Side-chain preferences of an antibody Fv against a ParB/Sulfiredoxin domain

A histidine on a helix stands out among the valines, isoleucines, prolines and lysines of the site considered here, on a ParB/Sulfiredoxin domain-containing protein from Cyanobacteriota. The binder is an antibody Fv. All structures and binding effects described below come from computation, and none has been measured.

Target sequence: MDIETVPVKMSDIRIPKRSELNELKIRALENSPNSLSSLLHDKKEPIVLYRGTRPYEICNGRHRIYLAAQQGIKVIPAGFN

Starting Fv: VH: QVQLQQSGPRLVRPSQTLSLTCAISGDSVSRGLVSWSWIRQSPSRGLEWLGRTAVSSWVENKYAVSVESRITVNPDTSRNQFTLQLNSVTPEDTALYYCARNSDGSVFYDYFLYWGQGTLVTVSS VL: QSALTQPASVSGSPGQSITISCTGTSSDVKYLYLVHWYQQHPDKAPKVLLYESDERASGVSSRFSGSKSGNTASLTISGLQAEDQADYHCQSYDSDHNTVFGGGTKLTVL

Structure prediction before any mutation:
Amino acid sequence: MDIETVPVKMSDIRIPKRSELNELKIRALENSPNSLSSLLHDKKEPIVLYRGTRPYEICNGRHRIYLAAQQGIKVIPAGFN
Amino acid sequence: QVQLQQSGPRLVRPSQTLSLTCAISGDSVSRGLVSWSWIRQSPSRGLEWLGRTAVSSWVENKYAVSVESRITVNPDTSRNQFTLQLNSVTPEDTALYYCARNSDGSVFYDYFLYWGQGTLVTVSS
Amino acid sequence: QSALTQPASVSGSPGQSITISCTGTSSDVKYLYLVHWYQQHPDKAPKVLLYESDERASGVSSRFSGSKSGNTASLTISGLQAEDQADYHCQSYDSDHNTVFGGGTKLTVL
Repeated sequence: MDIETVPVKMSDIRIPKRSELNELKIRALENSPNSLSSLLHDKKEPIVLYRGTRPYEICNGRHRIYLAAQQGIKVIPAGFN
Repeated sequence: QVQLQQSGPRLVRPSQTLSLTCAISGDSVSRGLVSWSWIRQSPSRGLEWLGRTAVSSWVENKYAVSVESRITVNPDTSRNQFTLQLNSVTPEDTALYYCARNSDGSVFYDYFLYWGQGTLVTVSS
Repeated sequence: QSALTQPASVSGSPGQSITISCTGTSSDVKYLYLVHWYQQHPDKAPKVLLYESDERASGVSSRFSGSKSGNTASLTISGLQAEDQADYHCQSYDSDHNTVFGGGTKLTVL
């Protein structure tokens, strides 16, 4: 199952607040041996957004998007559901 | 005001290595959330992005498929510069070479705010 | 052969509006989600004109505007002036997220 990803501006995505997220998953990603770049580009677990009007809601990858926003990253690869 | 100043030879023989340097003023090669690229221009191929480097532990160097087996782009933090090495050149590598810095925060998806002055490199015997 | 197709040349008279197109293939540059435009005068490096499809770089006249639809992006110059005579390049990303440029368009002001 290959969802094609395209560059999407972080300003077009509704960024979740930390209170909406699972603290254990955040800590696991922060302690991951894989870089955030590698996690954002993972073709087996792509970031997926719901189609619709901006700002897009996140279907998959909420924790990775949160961490990317914290780093000041402005554009990420994402697919649409 | 960021300025990029290029230096390097203008004539290179086939099979040799093309080496160019881009010196940076008004900014740091190690500044986070930016990347540093080489781009070349020829009448037959237009503008062609060659590759980038970034001094971020979570961002890899990235190179265009067309040159990836022959190219290296490296930062030099002690001299505040970055370099291009392109091995095994042929006349097809004759072009006007530019160094460039991307915009802030677009480390993965560059567009180029600051450009060097350009260096015309001829590959000929 | 470029993954982004631009017309080789476009011309117009002072005061007119012109449009330069930038078209990607559906397999390589799908829907042009991010497109950037550069202006390049003779013997000078390119400079960013528009970024993210329609945002003007600092100091760029409101005569320059951008749009996109499907796999085609467009740069429109209204009120054409002699100093607009230059080469124009579009830029986007391929399916591997590498930077790609269009072949360039030479604009002649008659």

Binder residues carry the prefix H: (heavy chain) or L: (light chain), and target residues have none. Numbering is sequential along each chain and follows no antibody scheme.

In the starting model, CDR-H3 sets H:F108 against S37, L40, H41 and I73, and H:Y109 against P7, V75, I76 and P77, while the backbone of H:G105 pairs with that of K74. H:L33 rests on G72. The light chain follows the stretch from T5 to K9, where L:E52 forms a salt bridge. Each design is made from, and compared with, the best so far, called the incumbent.

1. H:G32R, in CDR-H1, is predicted to be helpful. The glycine has no lasting contact with the target, whereas the arginine hydrogen-bonds to the helix residue Q71, including its backbone. A long side chain rich in donors probably suits these otherwise unused acceptors. This design becomes the incumbent.

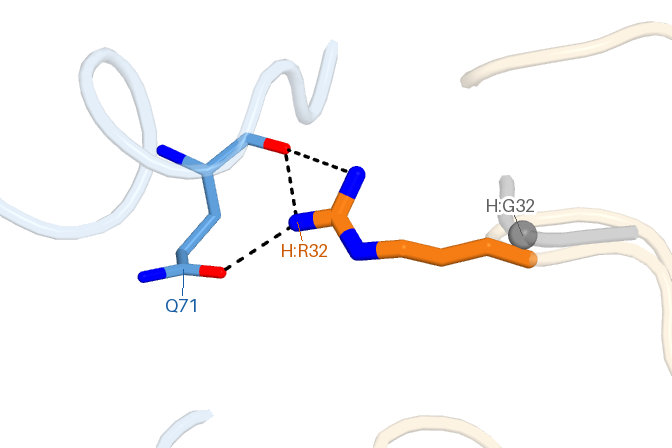
H:G32R beside Q71, with the old residue in gray, the new one in orange and the target in blue. These views use one predicted model apiece and draw its polar contacts as dashes; only those that persist from model to model count as bonds in the text.

2. With H:L33T, at the next position, predicted binding is reduced. Leucine lies against G72, but the shorter, more polar threonine only grazes Q71. H:R32 also loses its bond to the Q71 backbone, and a new hydrogen bond from H:E60 to S35 apparently fails to compensate. Leucine stays.

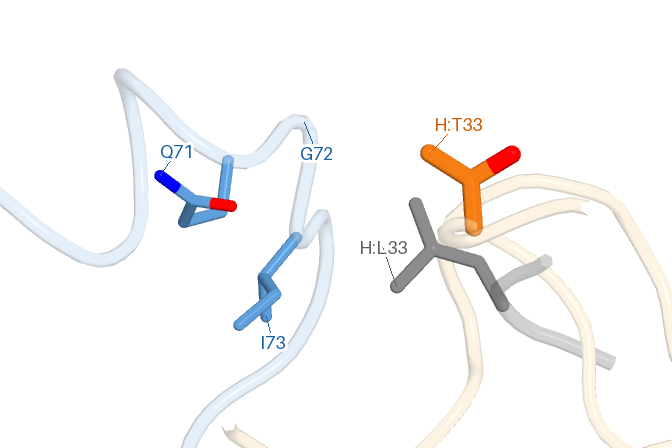
H:L33T with target residues Q71, G72 and I73.

3. H:G105W, in CDR-H3, is computed to be unfavorable. Glycine makes a main-chain hydrogen bond with K74, and the tryptophan cannot be placed reliably. Crowding where the backbones meet is a plausible but unconfirmed cause. The incumbent stands.

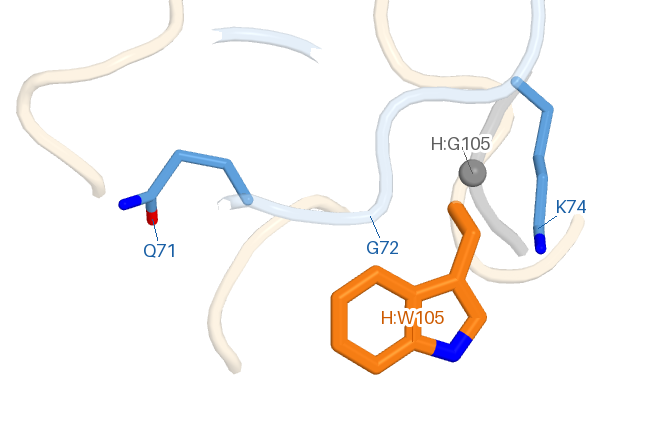
H:G105W with target residues Q71, G72 and K74.

4. H:S106N, in the same loop, is favored by the calculation. Serine only brushes K74 and V75, while the larger asparagine settles against K74. H:F108 additionally reaches P77, and L:Y31 meets V6, suggesting a closer fit across the site. The change is carried forward with H:G32R.

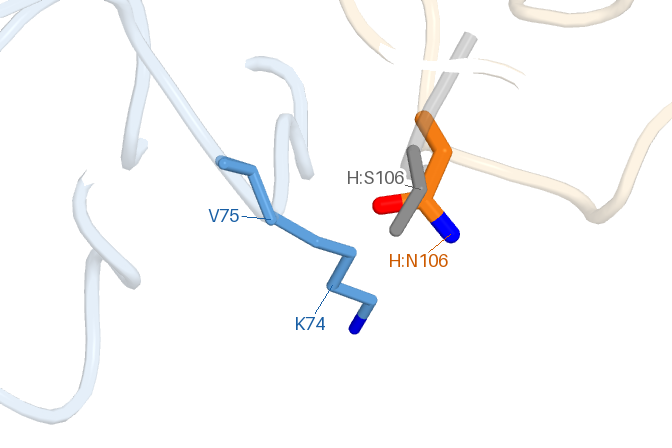
H:S106N beside K74 and V75 of the target.

5. For H:G105Y, predicted affinity is much lower. Tyrosine preserves the backbone bond to K74 and adds packing against G72 and K74. However, H:W58 loses its backbone hydrogen bond to S37, H:V107 leaves I73, and H:F108 leaves I76. The ring seems to be accommodated at the expense of the surrounding interface, and glycine is retained.

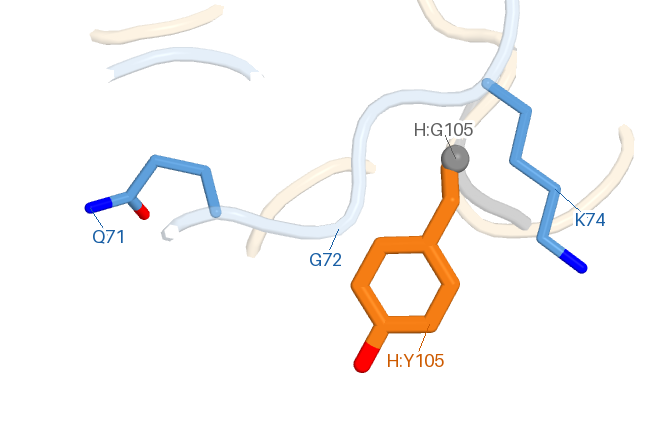
H:G105Y with target residues Q71, G72 and K74.

6. L:H97Y, in CDR-L3, is predicted to be harmful. Histidine hydrogen-bonds to T5 and lies against T5 and V6. Tyrosine still bonds to T5, but its ring packs against H41 and P77 instead. The contacts of H:N106 with K74 and H:V107 with I73 disappear, as does the H:W58 backbone bond to S37, so the larger ring may disturb the seating of the heavy chain. The change is dropped.

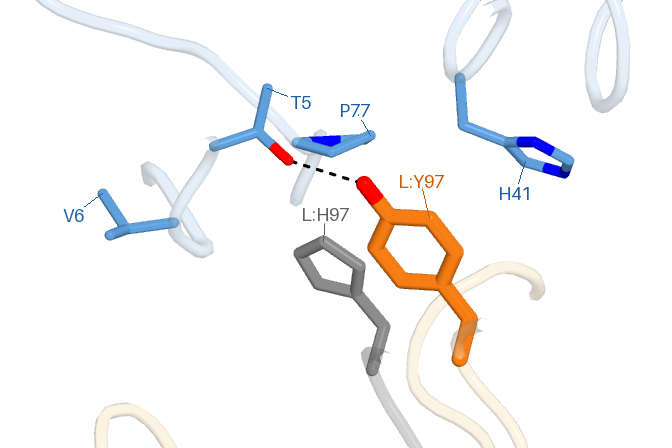
L:H97Y among target residues T5, V6, H41 and P77.

7. With H:S103G, in CDR-H3, predicted binding is improved. Neither residue makes steady contact with the target, and packing is lost between H:N106 and K74 and between L:Y31 and both E4 and V6. The contacts therefore do not explain the gain, although glycine might let the loop adopt a less strained shape. The incumbent now carries H:G32R, H:S106N and H:S103G.

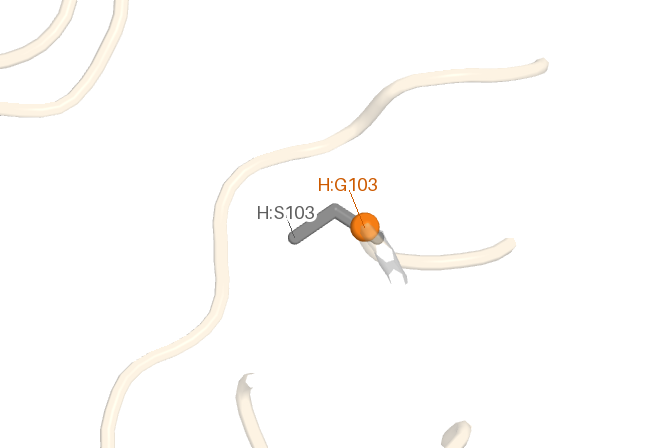
H:S103G, with no target residue near enough to be drawn.

8. L:H97Y, made this time in the new incumbent, is strongly disfavored by the calculation. Here histidine rests on T5 and hydrogen-bonds to its backbone, and tyrosine abandons T5 altogether for H41 and P77. L:L34 also parts from K9. Although H:L33 gains contact with G72 and L:E55 forms a salt bridge with K9, the loss at T5 may account for the heavier penalty. Histidine remains.

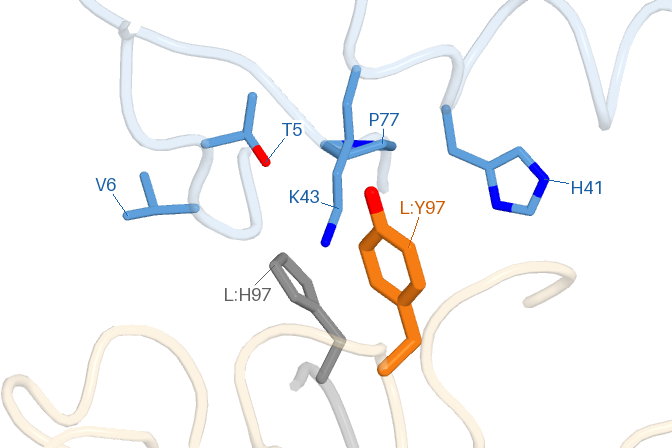
L:H97Y among target residues T5, V6, H41, K43 and P77.

9. H:D104E leaves predicted binding essentially unchanged. Aspartate and glutamate alike barely reach K74 from this CDR-H3 position, so the extra methylene preserves the charge without creating an interaction. The incumbent keeps aspartate.

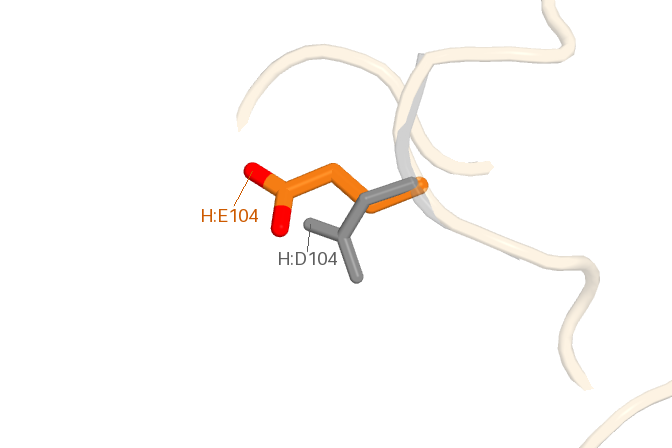
H:D104E, shown without target residues.

10. H:Y109F is predicted to be harmless, though it brings no clear gain. Phenylalanine covers P7, V75, I76 and P77 just as tyrosine does. This implies that the ring does the work on these nonpolar strand residues and that the hydroxyl is dispensable. Tyrosine stays in the incumbent.

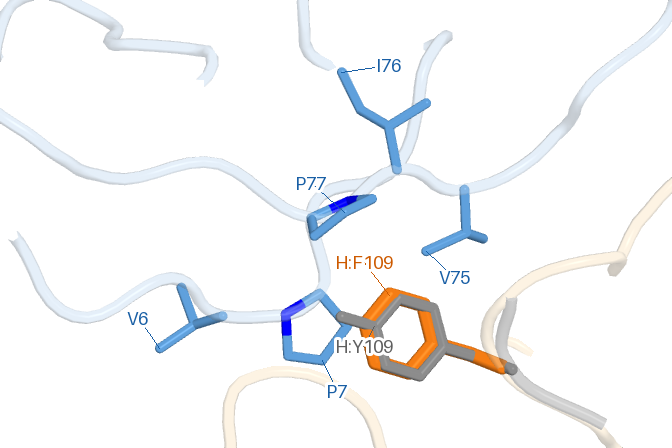
H:Y109F with target residues V6, P7, V75, I76 and P77.

11. H:F108Y, one position earlier, is computed to be unfavorable. Tyrosine holds on to S37, L40, H41 and I73 but gives up I76 and P77. H:W58 separates from S37 and H:V107 from I73, although H:N106 regains K74. The added hydroxyl probably fits poorly in this largely nonpolar space between helix and strand, and the change is not kept.

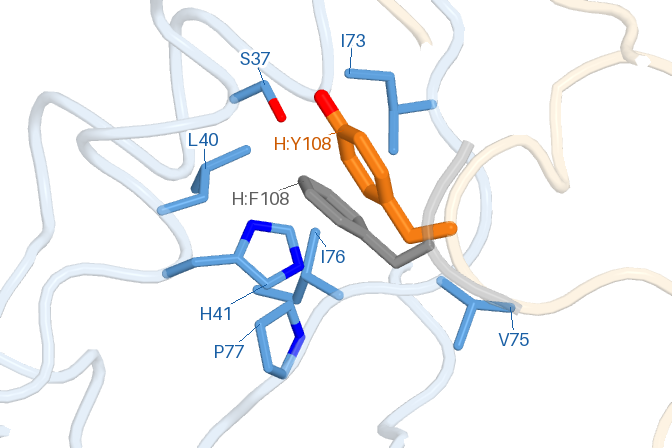
H:F108Y with target residues S37, L40, H41, I73, V75, I76 and P77.

12. Predicted affinity is far lower with L:H97L. Histidine packs against T5 and bonds to its backbone, whereas leucine finds no stable contact. Its side chain cannot form hydrogen bonds, which likely leaves it without a hold on this polar part of the site. The incumbent is unaltered.

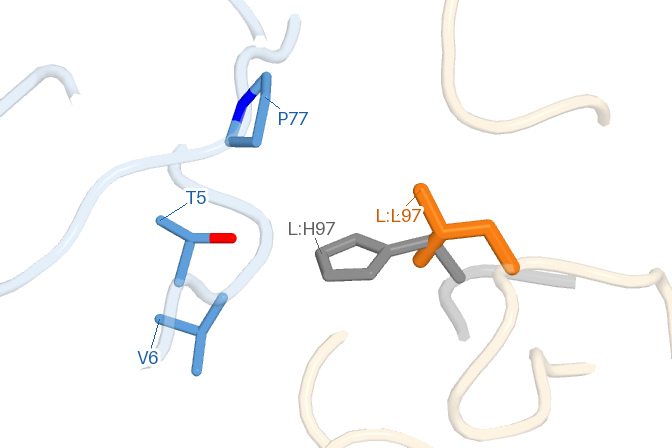
L:H97L near T5, V6 and P77 of the target.

13. L:L34Q, in CDR-L1, is predicted to be very harmful. Leucine touches P7, K9 and V75. Glutamine keeps P7 and V75 but loses K9, while H:L33 gains contact with G72. Placing a polar amide against proline and valine presumably costs hydration without supplying a bonding partner. Leucine is retained.

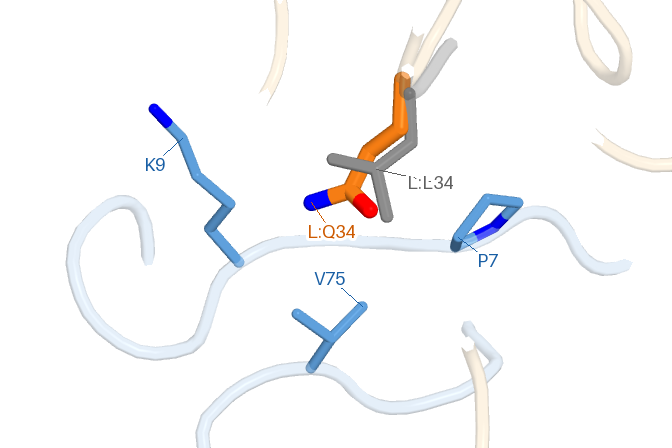
L:L34Q with target residues P7, K9 and V75.

14. With L:H97F, predicted binding is sharply reduced. Phenylalanine spreads over T5, V6 and P7 but cannot reproduce the hydrogen bond from histidine to the T5 backbone, and H:F108 loses I76 and P77. Broader packing by an aromatic ring thus appears to be no substitute for the imidazole, which stays.

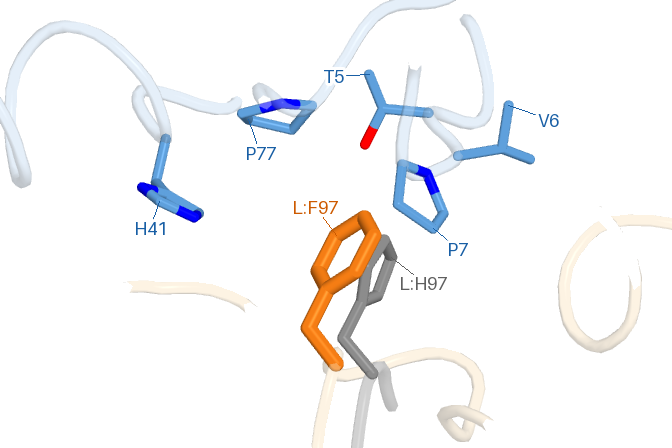
L:H97F among target residues T5, V6, P7, H41 and P77.

15. L:Y93T, in CDR-L3, is computed to be highly unfavorable. Tyrosine makes only glancing contact with P7, and the position of the threonine is uncertain, so the contacts leave the result unexplained. The large ring may support neighboring binder loops. The design is set aside.

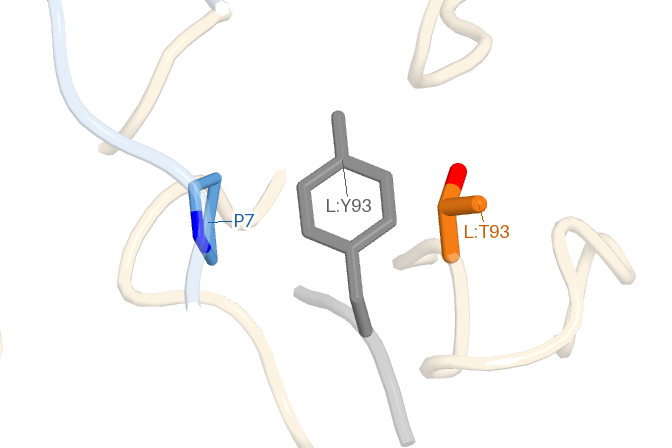
L:Y93T beside target residue P7.

16. H:D104Y is disfavored by the calculation. Tyrosine, like aspartate, scarcely meets K74, and H:N106 regains its packing there, neither of which accounts for a penalty. Since glutamate is tolerated, a negative charge near the lysine may matter. Aspartate is kept.

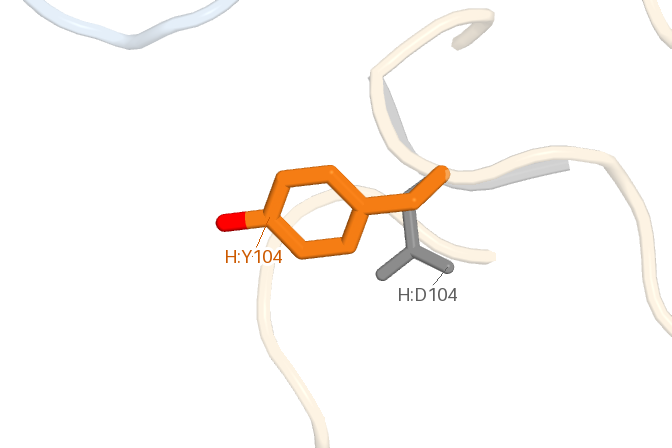
H:D104Y, with no target residue close enough to appear.

17. For L:D54Y, in CDR-L2, predicted affinity is lower. Both side chains sit at the limit of contact with K9, so packing offers no explanation. Removing a carboxylate near this lysine could weaken a longer-range attraction. The change is discarded.

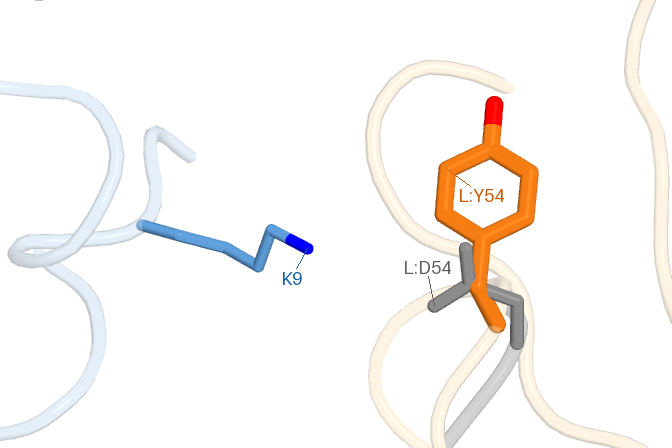
L:D54Y beside target residue K9.

The best design overall is design 7, which combines H:G32R, H:S103G and H:S106N with the starting light chain. Its predicted binding is greatly improved over the start, and its interface is modelled with confidence.

Final Fv: VH: QVQLQQSGPRLVRPSQTLSLTCAISGDSVSRRLVSWSWIRQSPSRGLEWLGRTAVSSWVENKYAVSVESRITVNPDTSRNQFTLQLNSVTPEDTALYYCARNGDGNVFYDYFLYWGQGTLVTVSS VL: QSALTQPASVSGSPGQSITISCTGTSSDVKYLYLVHWYQQHPDKAPKVLLYESDERASGVSSRFSGSKSGNTASLTISGLQAEDQADYHCQSYDSDHNTVFGGGTKLTVL

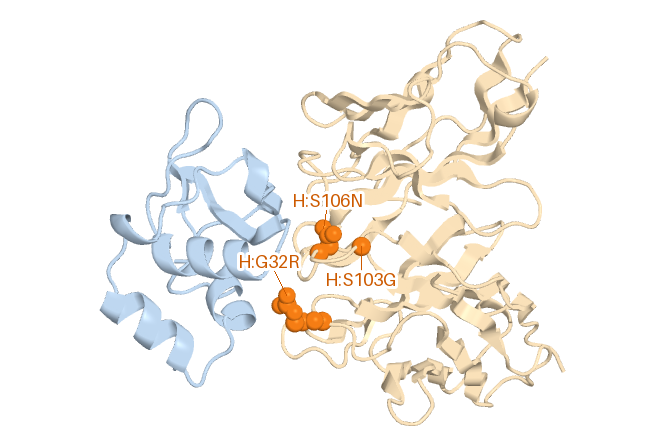
The whole final complex, with the target in pale blue, the binder in pale orange and the side chains that differ from the start as orange spheres.

Against this target, the predictions favor an aromatic center: phenylalanine rather than tyrosine at H:108, between the H41 helix and the I76 strand, and either ring at H:109, over P7 and V75 to P77. H:W58 extends this surface across L36, S37, Q71 and I73, with H:V107 also on I73. On the light-chain side, L:Y33 covers V6 and P7, L:E52 meets K9, and leucine is much preferred to glutamine at L:34.

Around that center, the calculation favors hydrogen bonds to the target backbone, from arginine at H:32 to Q71, glycine at H:105 to K74, and histidine at L:97 to T5. It also prefers glycine at H:103, asparagine at H:106, tyrosine at L:93 and acidic residues at H:104 and L:54, although none holds a firm target contact in the final model. The changes it disfavors include bulky rings at H:105, threonine at H:33 or L:93, tyrosine in place of those acidic residues, and tyrosine, phenylalanine or leucine in place of L:H97.